# Designing an antibody Fv against ribosomal protein eL33

The target is large ribosomal subunit protein eL33 from Candidatus Parvarchaeota.

Target sequence: MAKIVSYKRGRKTQKMNQAIASIEKVSNREEAGKYIGKRVEIAFSKTSIKGVVVKPHGNRGKVVIRFRRGLPGQAMNREIKLD

Starting Fv, with heavy chain (HC) and light chain (LC) each numbered sequentially: VH: QVQLQESGPGLVKPSETLSLTCTVSGGSSKSGYYIWGWIRQPPGKGLEWIGSIYYSGNTAYNPSLKSRVTISVDTSKNQFSLKMNSMTAADTAVYYCARAELTTDENNPDQYFWPIDYWGQGTLVTVSS VL: QSALTQPPSVSGAPGQRVAISCTGSSADDGDDFYIHWYQQLPRTAPKLLIYGSKNRPSGVPDRFSGSQSGTSASLVITGLQPEDEADYFCQSLDIFDRIAVFGTGTKVTVL

Predicted starting complex, target first:
Amino acid sequence: MAKIVSYKRGRKTQKMNQAIASIEKVSNREEAGKYIGKRVEIAFSKTSIKGVVVKPHGNRGKVVIRFRRGLPGQAMNREIKLD
Amino acid sequence: QVQLQESGPGLVKPSETLSLTCTVSGGSSKSGYYIWGWIRQPPGKGLEWIGSIYYSGNTAYNPSLKSRVTISVDTSKNQFSLKMNSMTAADTAVYYCARAELTTDENNPDQYFWPIDYWGQGTLVTVSS
Amino acid sequence: QSALTQPPSVSGAPGQRVAISCTGSSADDGDDFYIHWYQQLPRTAPKLLIYGSKNRPSGVPDRFSGSQSGTSASLVITGLQPEDEADYFCQSLDIFDRIAVFGTGTKVTVL
């Protein structure tokens, strides 16, 4: 189980296709690293958006997720399906 | 600095299982998140990706080969392996192991790439009676 | 599912410019289409030449350059040298489905 905790904007792009996420029971960088390459999916009422974990974020178990498309504004704290 | 070396039998009988091991040496283990892969090249032909395994143990396989391929990793030996069942003459090829490292574009650090930055020398596997 | 098509061969005299195309079949809006290029000298393993369609790793001569537009990418060699005679392969990775595809390959002949 994972949830978006913040958006990550590209410094040179206006795309909101990255996010920082927390993963249930994941609290350090080593554990977060085990998720690199894991496919994710975030569902909305009519559609879903695929993503992939690309790297750990910080030392407290967060990860950066790159999504195939830009996220809508209502993605904060949304549940993310792993795998 | 990083070196990859394939090892295993050069001859496999039809219907048998190919088992190859890639040994990784050199380089820094401190940085980077790697994808380990297997690629093959029939003599005089092009490159075909077989499959990959991530640091996490997650795998991905070429859909045309998926039913008969297993890739695994043994981190204690710095090795990863390929098993391919039900070999036929069409599987005769040079088999490469490879490493891909997460990298970014300096001008667009929001883009993530996994180019293959190191290849093994390759090992010829012949499938023959 | 994307096939990557390359011309089977191109040729040029030393000092000339050659270009190798790599054409995919499709991409959605918002999909990343990025191409890595590998050089394979005779009887050797491939070597990374260009990544992310345009980025040159350290140690690769600046006569090699890459570009992309839509689902098509190009590798350009200027000032062609005899040692550039090799096979060149493009490669894509769909990071969301984790599927890698190599192009059909192009033999560069230096006349």

None of these antibodies has been made or assayed; their structures and binding effects are all predictions.

## Candidate 1: HC T104E

HC T104E, in CDR-H3, is predicted to be neutral. The threonine has no stable contact, while glutamate forms a salt bridge with target K55. The cost of desolvating both charges may cancel their attraction. The starting design remains the parent, the best so far and the basis for the next candidate.

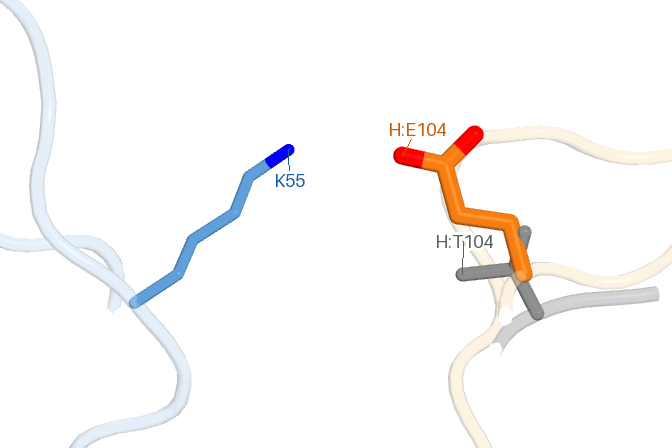
HC T104E beside target K55, with the old side chain gray, the new one orange and the target blue. The close-ups each come from a single predicted structure, whose polar contacts are dashed; the text follows the consensus of the predictions, so the two can differ.

## Candidate 2: LC D32W

In CDR-L1, LC D32W is also predicted to be neutral and is not kept. Aspartate's salt bridge to target R66 gives way to packing against R66 and R68, plus a hydrogen bond to the R68 backbone. Even with added CDR-H2 contacts, the trade appears level.

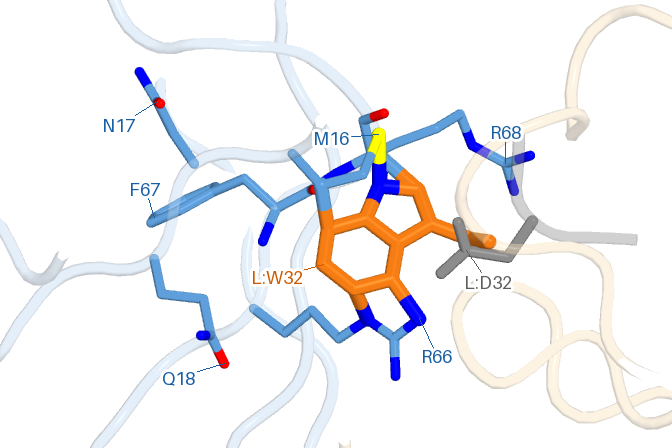
LC D32W near target R66, F67 and R68.

## Candidate 3: HC D110T + LC D31L + LC D97R

Together, these replacements are predicted to be strongly deleterious. In the parent, HC D110 in CDR-H3 touches target G10, R11 and Q18, LC D97 in CDR-L3 pairs with target K50 and R68, and LC D31 in CDR-L1 has no consistent partner. The candidate cannot be placed reliably on the target. Removing acids and adding arginine beside a basic surface is a plausible cause, though no single replacement can be blamed.

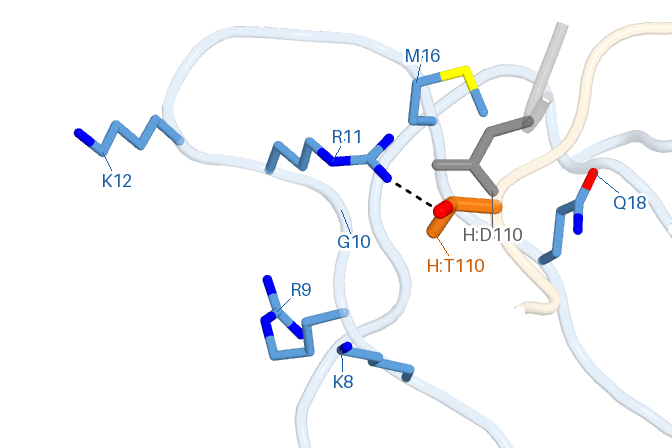
HC D110T near target G10, R11 and Q18.

## Candidate 4: LC D32N

LC D32N is predicted to be beneficial and gives the new parent. Asparagine exchanges the salt bridge to target R66 for hydrogen bonds to R66 and the R68 backbone, while HC D110 gains one to target Q18. An amide both donates and accepts hydrogen bonds, which may suit this strand-to-loop junction better than a charge does.

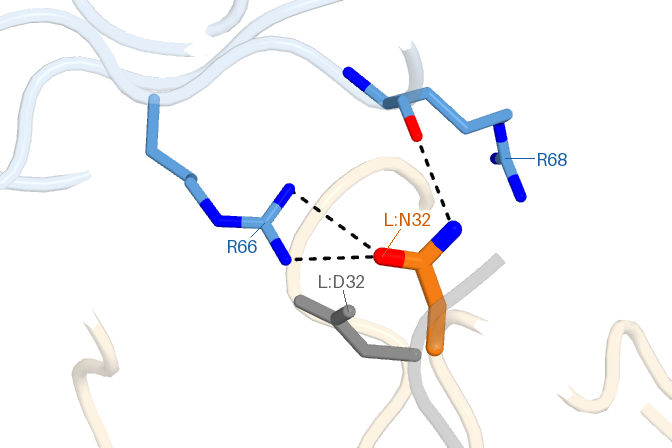
LC D32N with target R66 and R68.

## Candidate 5: HC S56T + HC N58E + LC F96L

This combination is predicted to be deleterious and is dropped. In CDR-H2, HC T56 keeps the hydrogen bond to the target I36 backbone and adds packing on K34, while HC E58 turns a glancing contact with target K38 into a salt bridge. In CDR-L3, leucine loses phenylalanine's contacts with target R66 and F67. Hydrogen bonds to target Q18 and R68 also disappear, and the individual effects cannot be separated.

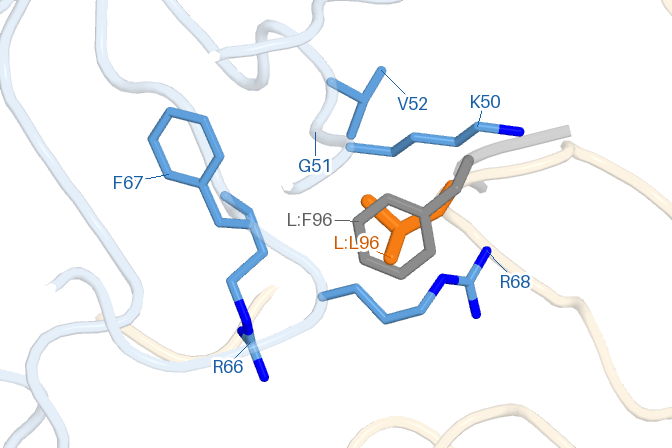
LC F96L among target G51, V52 and R66 to R68.

## Candidate 6: LC N32E

The prediction for LC N32E is deleterious, so asparagine stays. Glutamate restores the salt bridge to target R66 and reaches N17, but lacks the bond to the R68 backbone. CDR-H3 also loses hydrogen bonds to target Q18. Both acids have now fared worse than asparagine, suggesting that hydrogen-bond geometry outweighs charge here.

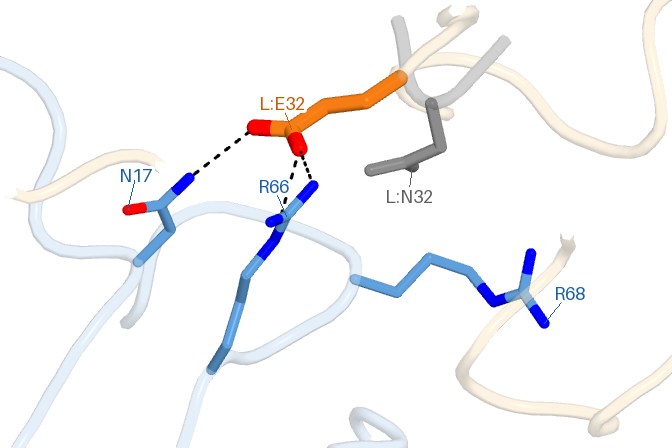
LC N32E with target N17, R66 and R68.

## Candidate 7: LC F96M

LC F96M is likewise predicted to be deleterious. Methionine touches the same target residues as phenylalanine: G51, V52, R66, F67 and R68. Its own contacts therefore do not explain the result, although losses elsewhere, including the salt bridge from LC D94 to target R68, may contribute.

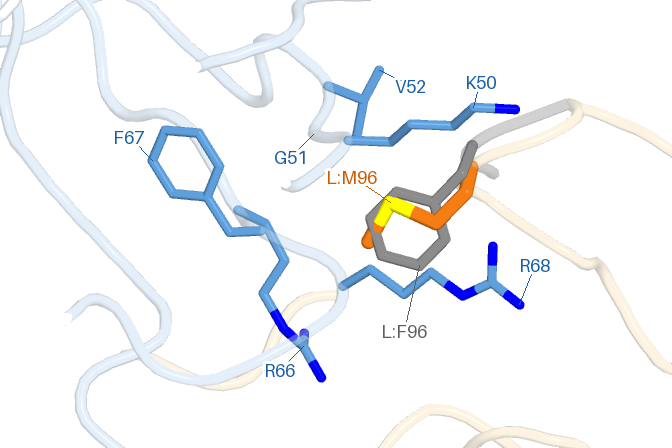
LC F96M against target G51, V52 and R66 to R68.

## Candidate 8: LC K54S

LC K54S, in CDR-L2, is predicted to be neutral and leaves the parent unchanged. Neither side chain engages the target steadily, so little effect is expected, even though HC D110 loses a hydrogen bond to target Q18.

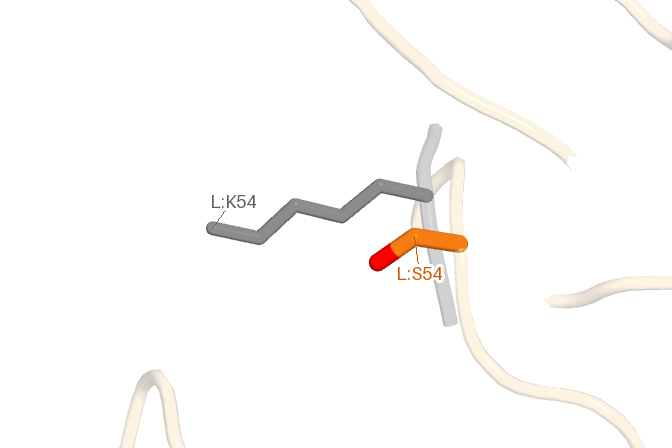
LC K54S, with no target residue near enough to show.

## Candidate 9: LC F96G

Removing the side chain with LC F96G is predicted to be neutral, and phenylalanine stays. Glycine only grazes the patch that the ring covers. The Fv shifts, losing some contacts but gaining HC contacts with target I36 and K55. This rearrangement may compensate in a way that methionine does not allow, so side-chain size alone is a poor guide here.

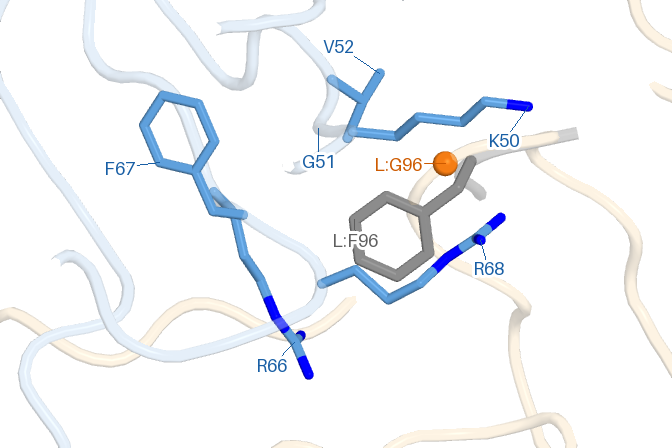
LC F96G beside target K50, G51 and R68.

## Candidate 10: HC Y33F

In CDR-H1, HC Y33F is predicted to be neutral and is not retained. Without its hydroxyl, the ring still rests on target I36 and P56 and also reaches the helix at R29 and G33. LC N32 and LC D94 lose their bonds to target R68, perhaps offsetting the extra packing.

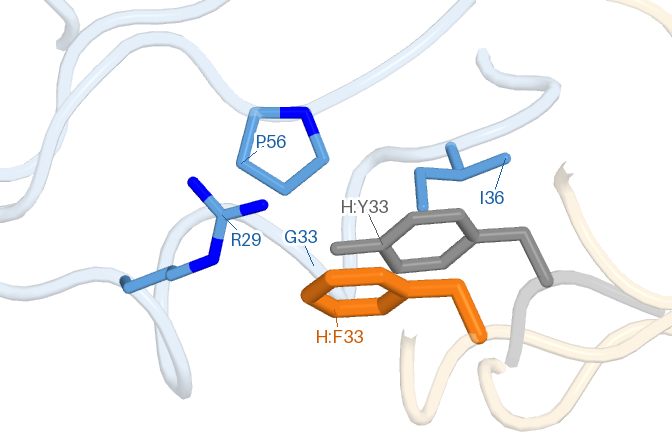
HC Y33F with target R29, G33, I36 and P56.

## Candidate 11: HC D110N

HC D110N also has a neutral predicted effect, so the parent stands. Aspartate hydrogen-bonds to target Q18, whereas asparagine simply lies against it. Neither those bonds nor the charge seems essential.

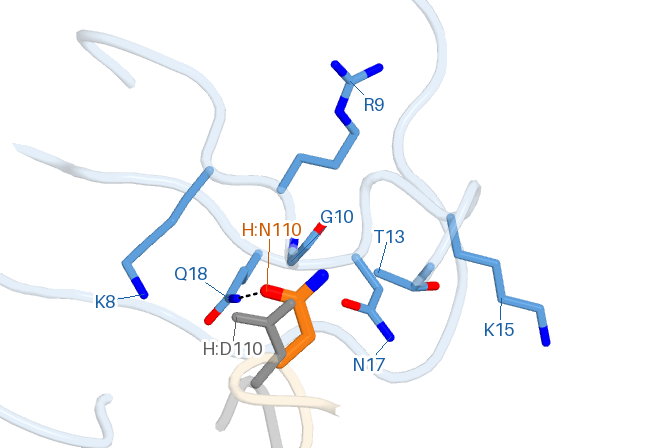
HC D110N near target K8, G10 and Q18.

## Candidate 12: HC G32F

HC G32F is predicted to be beneficial and is carried forward. This CDR-H1 glycine has no lasting contact, while phenylalanine packs against target G33, I36 and P56. Target G33 has no side chain to obstruct a ring, and the other two are nonpolar, so burial of hydrophobic surface probably explains the gain.

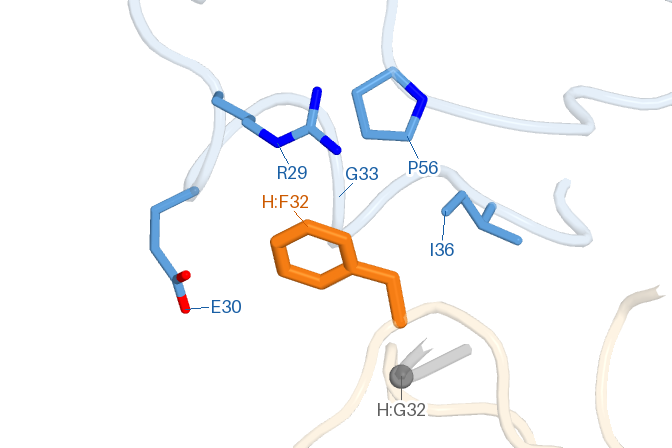
HC G32F near target G33, I36 and P56, with the old binder overlaid on the new pose.

## Candidate 13: HC Y112R + LC N32R + LC D94N

This set is predicted to be strongly deleterious, and no dependable bound structure emerges. In the parent, HC Y112 in CDR-H3 lies on target V54 and K55, LC N32 bonds to target R66 and R68, and LC D94 in CDR-L3 pairs with that same R68. As in candidate 3, the Fv becomes more positive opposite basic residues, making repulsion a reasonable inference for the set as a whole.

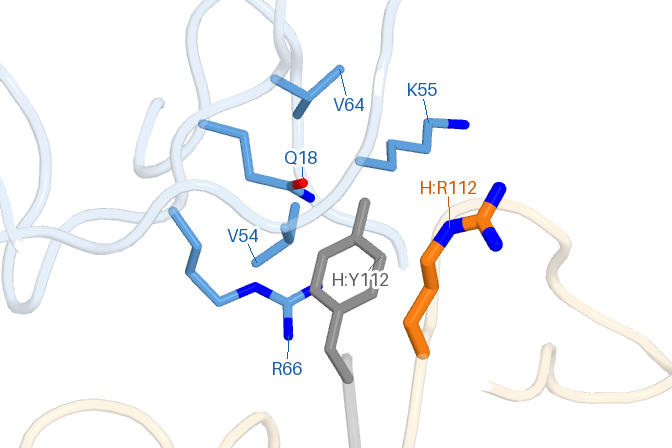
HC Y112R near target V54, K55 and R66.

## Candidate 14: HC Y55H + HC Y112F + LC I95V

These replacements are jointly predicted to be deleterious and are discarded. In CDR-H2, HC Y55 packs against target K34, which histidine only brushes. HC F112 still covers target V54 and K55, and LC V95 in CDR-L3 still meets target V52, but HC Y33 loses target P56. Several small losses of packing may add up.

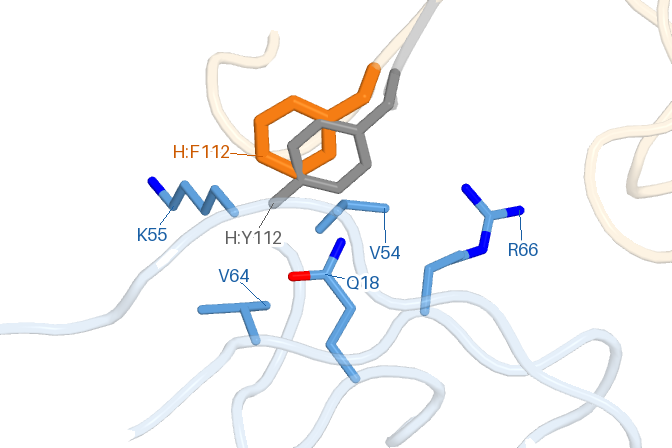
HC Y112F beside target V54 and K55.

## Candidate 15: LC R98L

In CDR-L3, LC R98L is predicted to be neutral, and arginine is retained. Leucine preserves the packing on target R39 and removes the like charge next to it, but gives up a hydrogen bond to the target G37 backbone. Relief and loss may roughly balance.

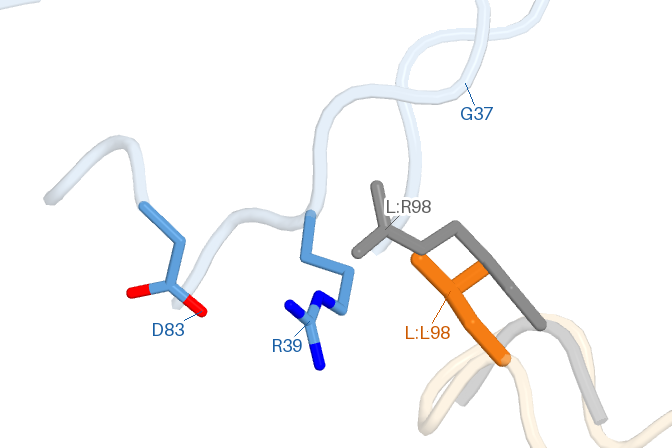
LC R98L with target G37, R39 and D83.

## Candidate 16: LC N32F

LC N32F is predicted to be deleterious. Phenylalanine cannot form asparagine's hydrogen bonds to target R66 and the R68 backbone, and finds no stable contact instead. Asparagine stays, and is the only residue tried here that is modelled with both hydrogen bonds.

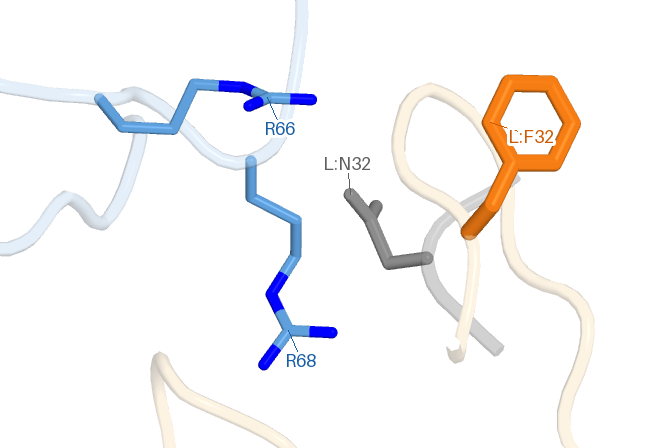
LC N32F near target R66 and R68.

## Candidate 17: HC S56G + HC N108D + LC G30K

This combination is predicted to be beneficial and becomes the parent. HC S56 skims target K34 and I36, and glycine skims only K34. In CDR-H3, HC D108 gains a marginal contact with target R11, while LC position 30 in CDR-L1 remains without a partner.

The clearer changes involve other residues: HC F32 reaches target R29, HC Y54 packs against target I36, and HC N58 bonds to its backbone. Meanwhile HC Y33 loses target I36, and LC D31 its salt bridge to target K15. Glycine may let CDR-H2 settle closer, but no replacement can be credited individually.

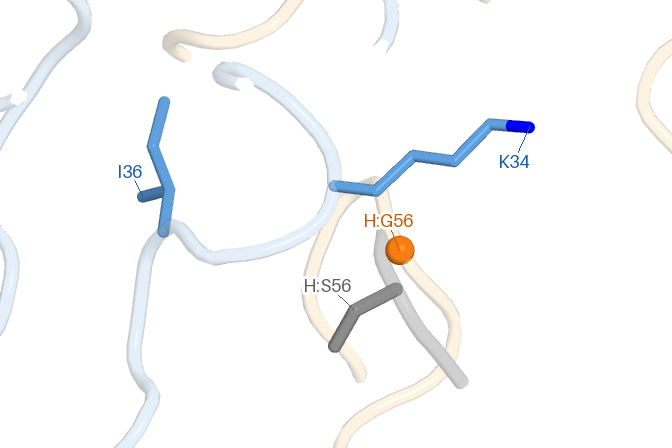
HC S56G beside target K34 and I36.

## Candidate 18: LC I95L

LC I95L is predicted to be neutral and is not adopted. Both isomers pack against target V52. Leucine also reaches target R66, and LC D31 regains its salt bridge to target K15, without evident benefit. Either nonpolar shape seems to fit.

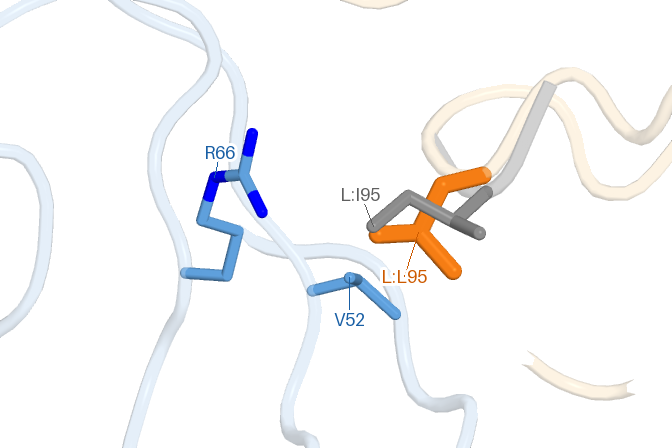
LC I95L with target V52 and R66.

## The resulting design

Candidate 17 is the best overall, carrying HC G32F + HC S56G + HC N108D + LC G30K + LC D32N. It is predicted to be far better than the start, with moderate confidence in its modelled interface.

Final sequence: VH: QVQLQESGPGLVKPSETLSLTCTVSGGSSKSFYYIWGWIRQPPGKGLEWIGSIYYGGNTAYNPSLKSRVTISVDTSKNQFSLKMNSMTAADTAVYYCARAELTTDENDPDQYFWPIDYWGQGTLVTVSS VL: QSALTQPPSVSGAPGQRVAISCTGSSADDKDNFYIHWYQQLPRTAPKLLIYGSKNRPSGVPDRFSGSQSGTSASLVITGLQPEDEADYFCQSLDIFDRIAVFGTGTKVTVL

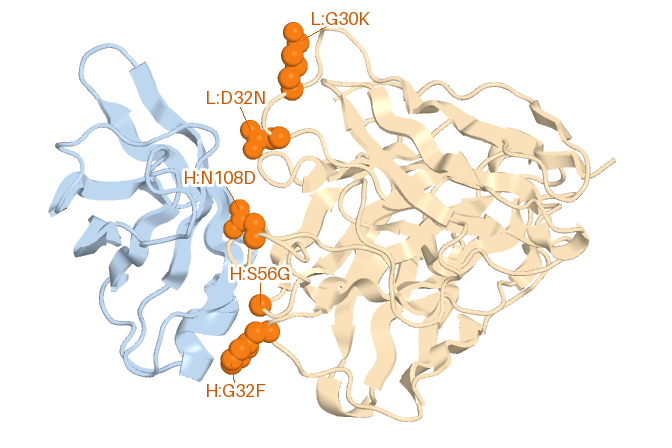
The whole final complex, with the target pale blue, the binder pale orange and the side chains that differ from the start as orange spheres.

## What this target wants from a binder

The predictions most clearly favor two features, each isolated by a single replacement: an aromatic ring at HC 32, covering target G33, I36 and P56, and a small amide at LC 32, hydrogen-bonding to target R66 and the R68 backbone. HC G56, HC D108 and LC K30 are favored only as a group.

Aromatic and nonpolar side chains carry much of the remaining modelled interface. HC Y54 and Y55 cover the target stretch from G33 to G37, HC Y112 and W114 meet target V54, and LC I95 and F96 meet target V52. Leucine serves about as well at LC 95. The acids LC D29, D94 and D97 pair with target R68.

Above all, the predictions argue against combinations that remove interface acids and add arginines opposite this basic surface. They also disfavor glutamate or phenylalanine at LC 32, methionine at LC 96 (although glycine is tolerated with a shifted pose), and trimming several packing residues at once. A new salt bridge alone is no assurance of better predicted binding.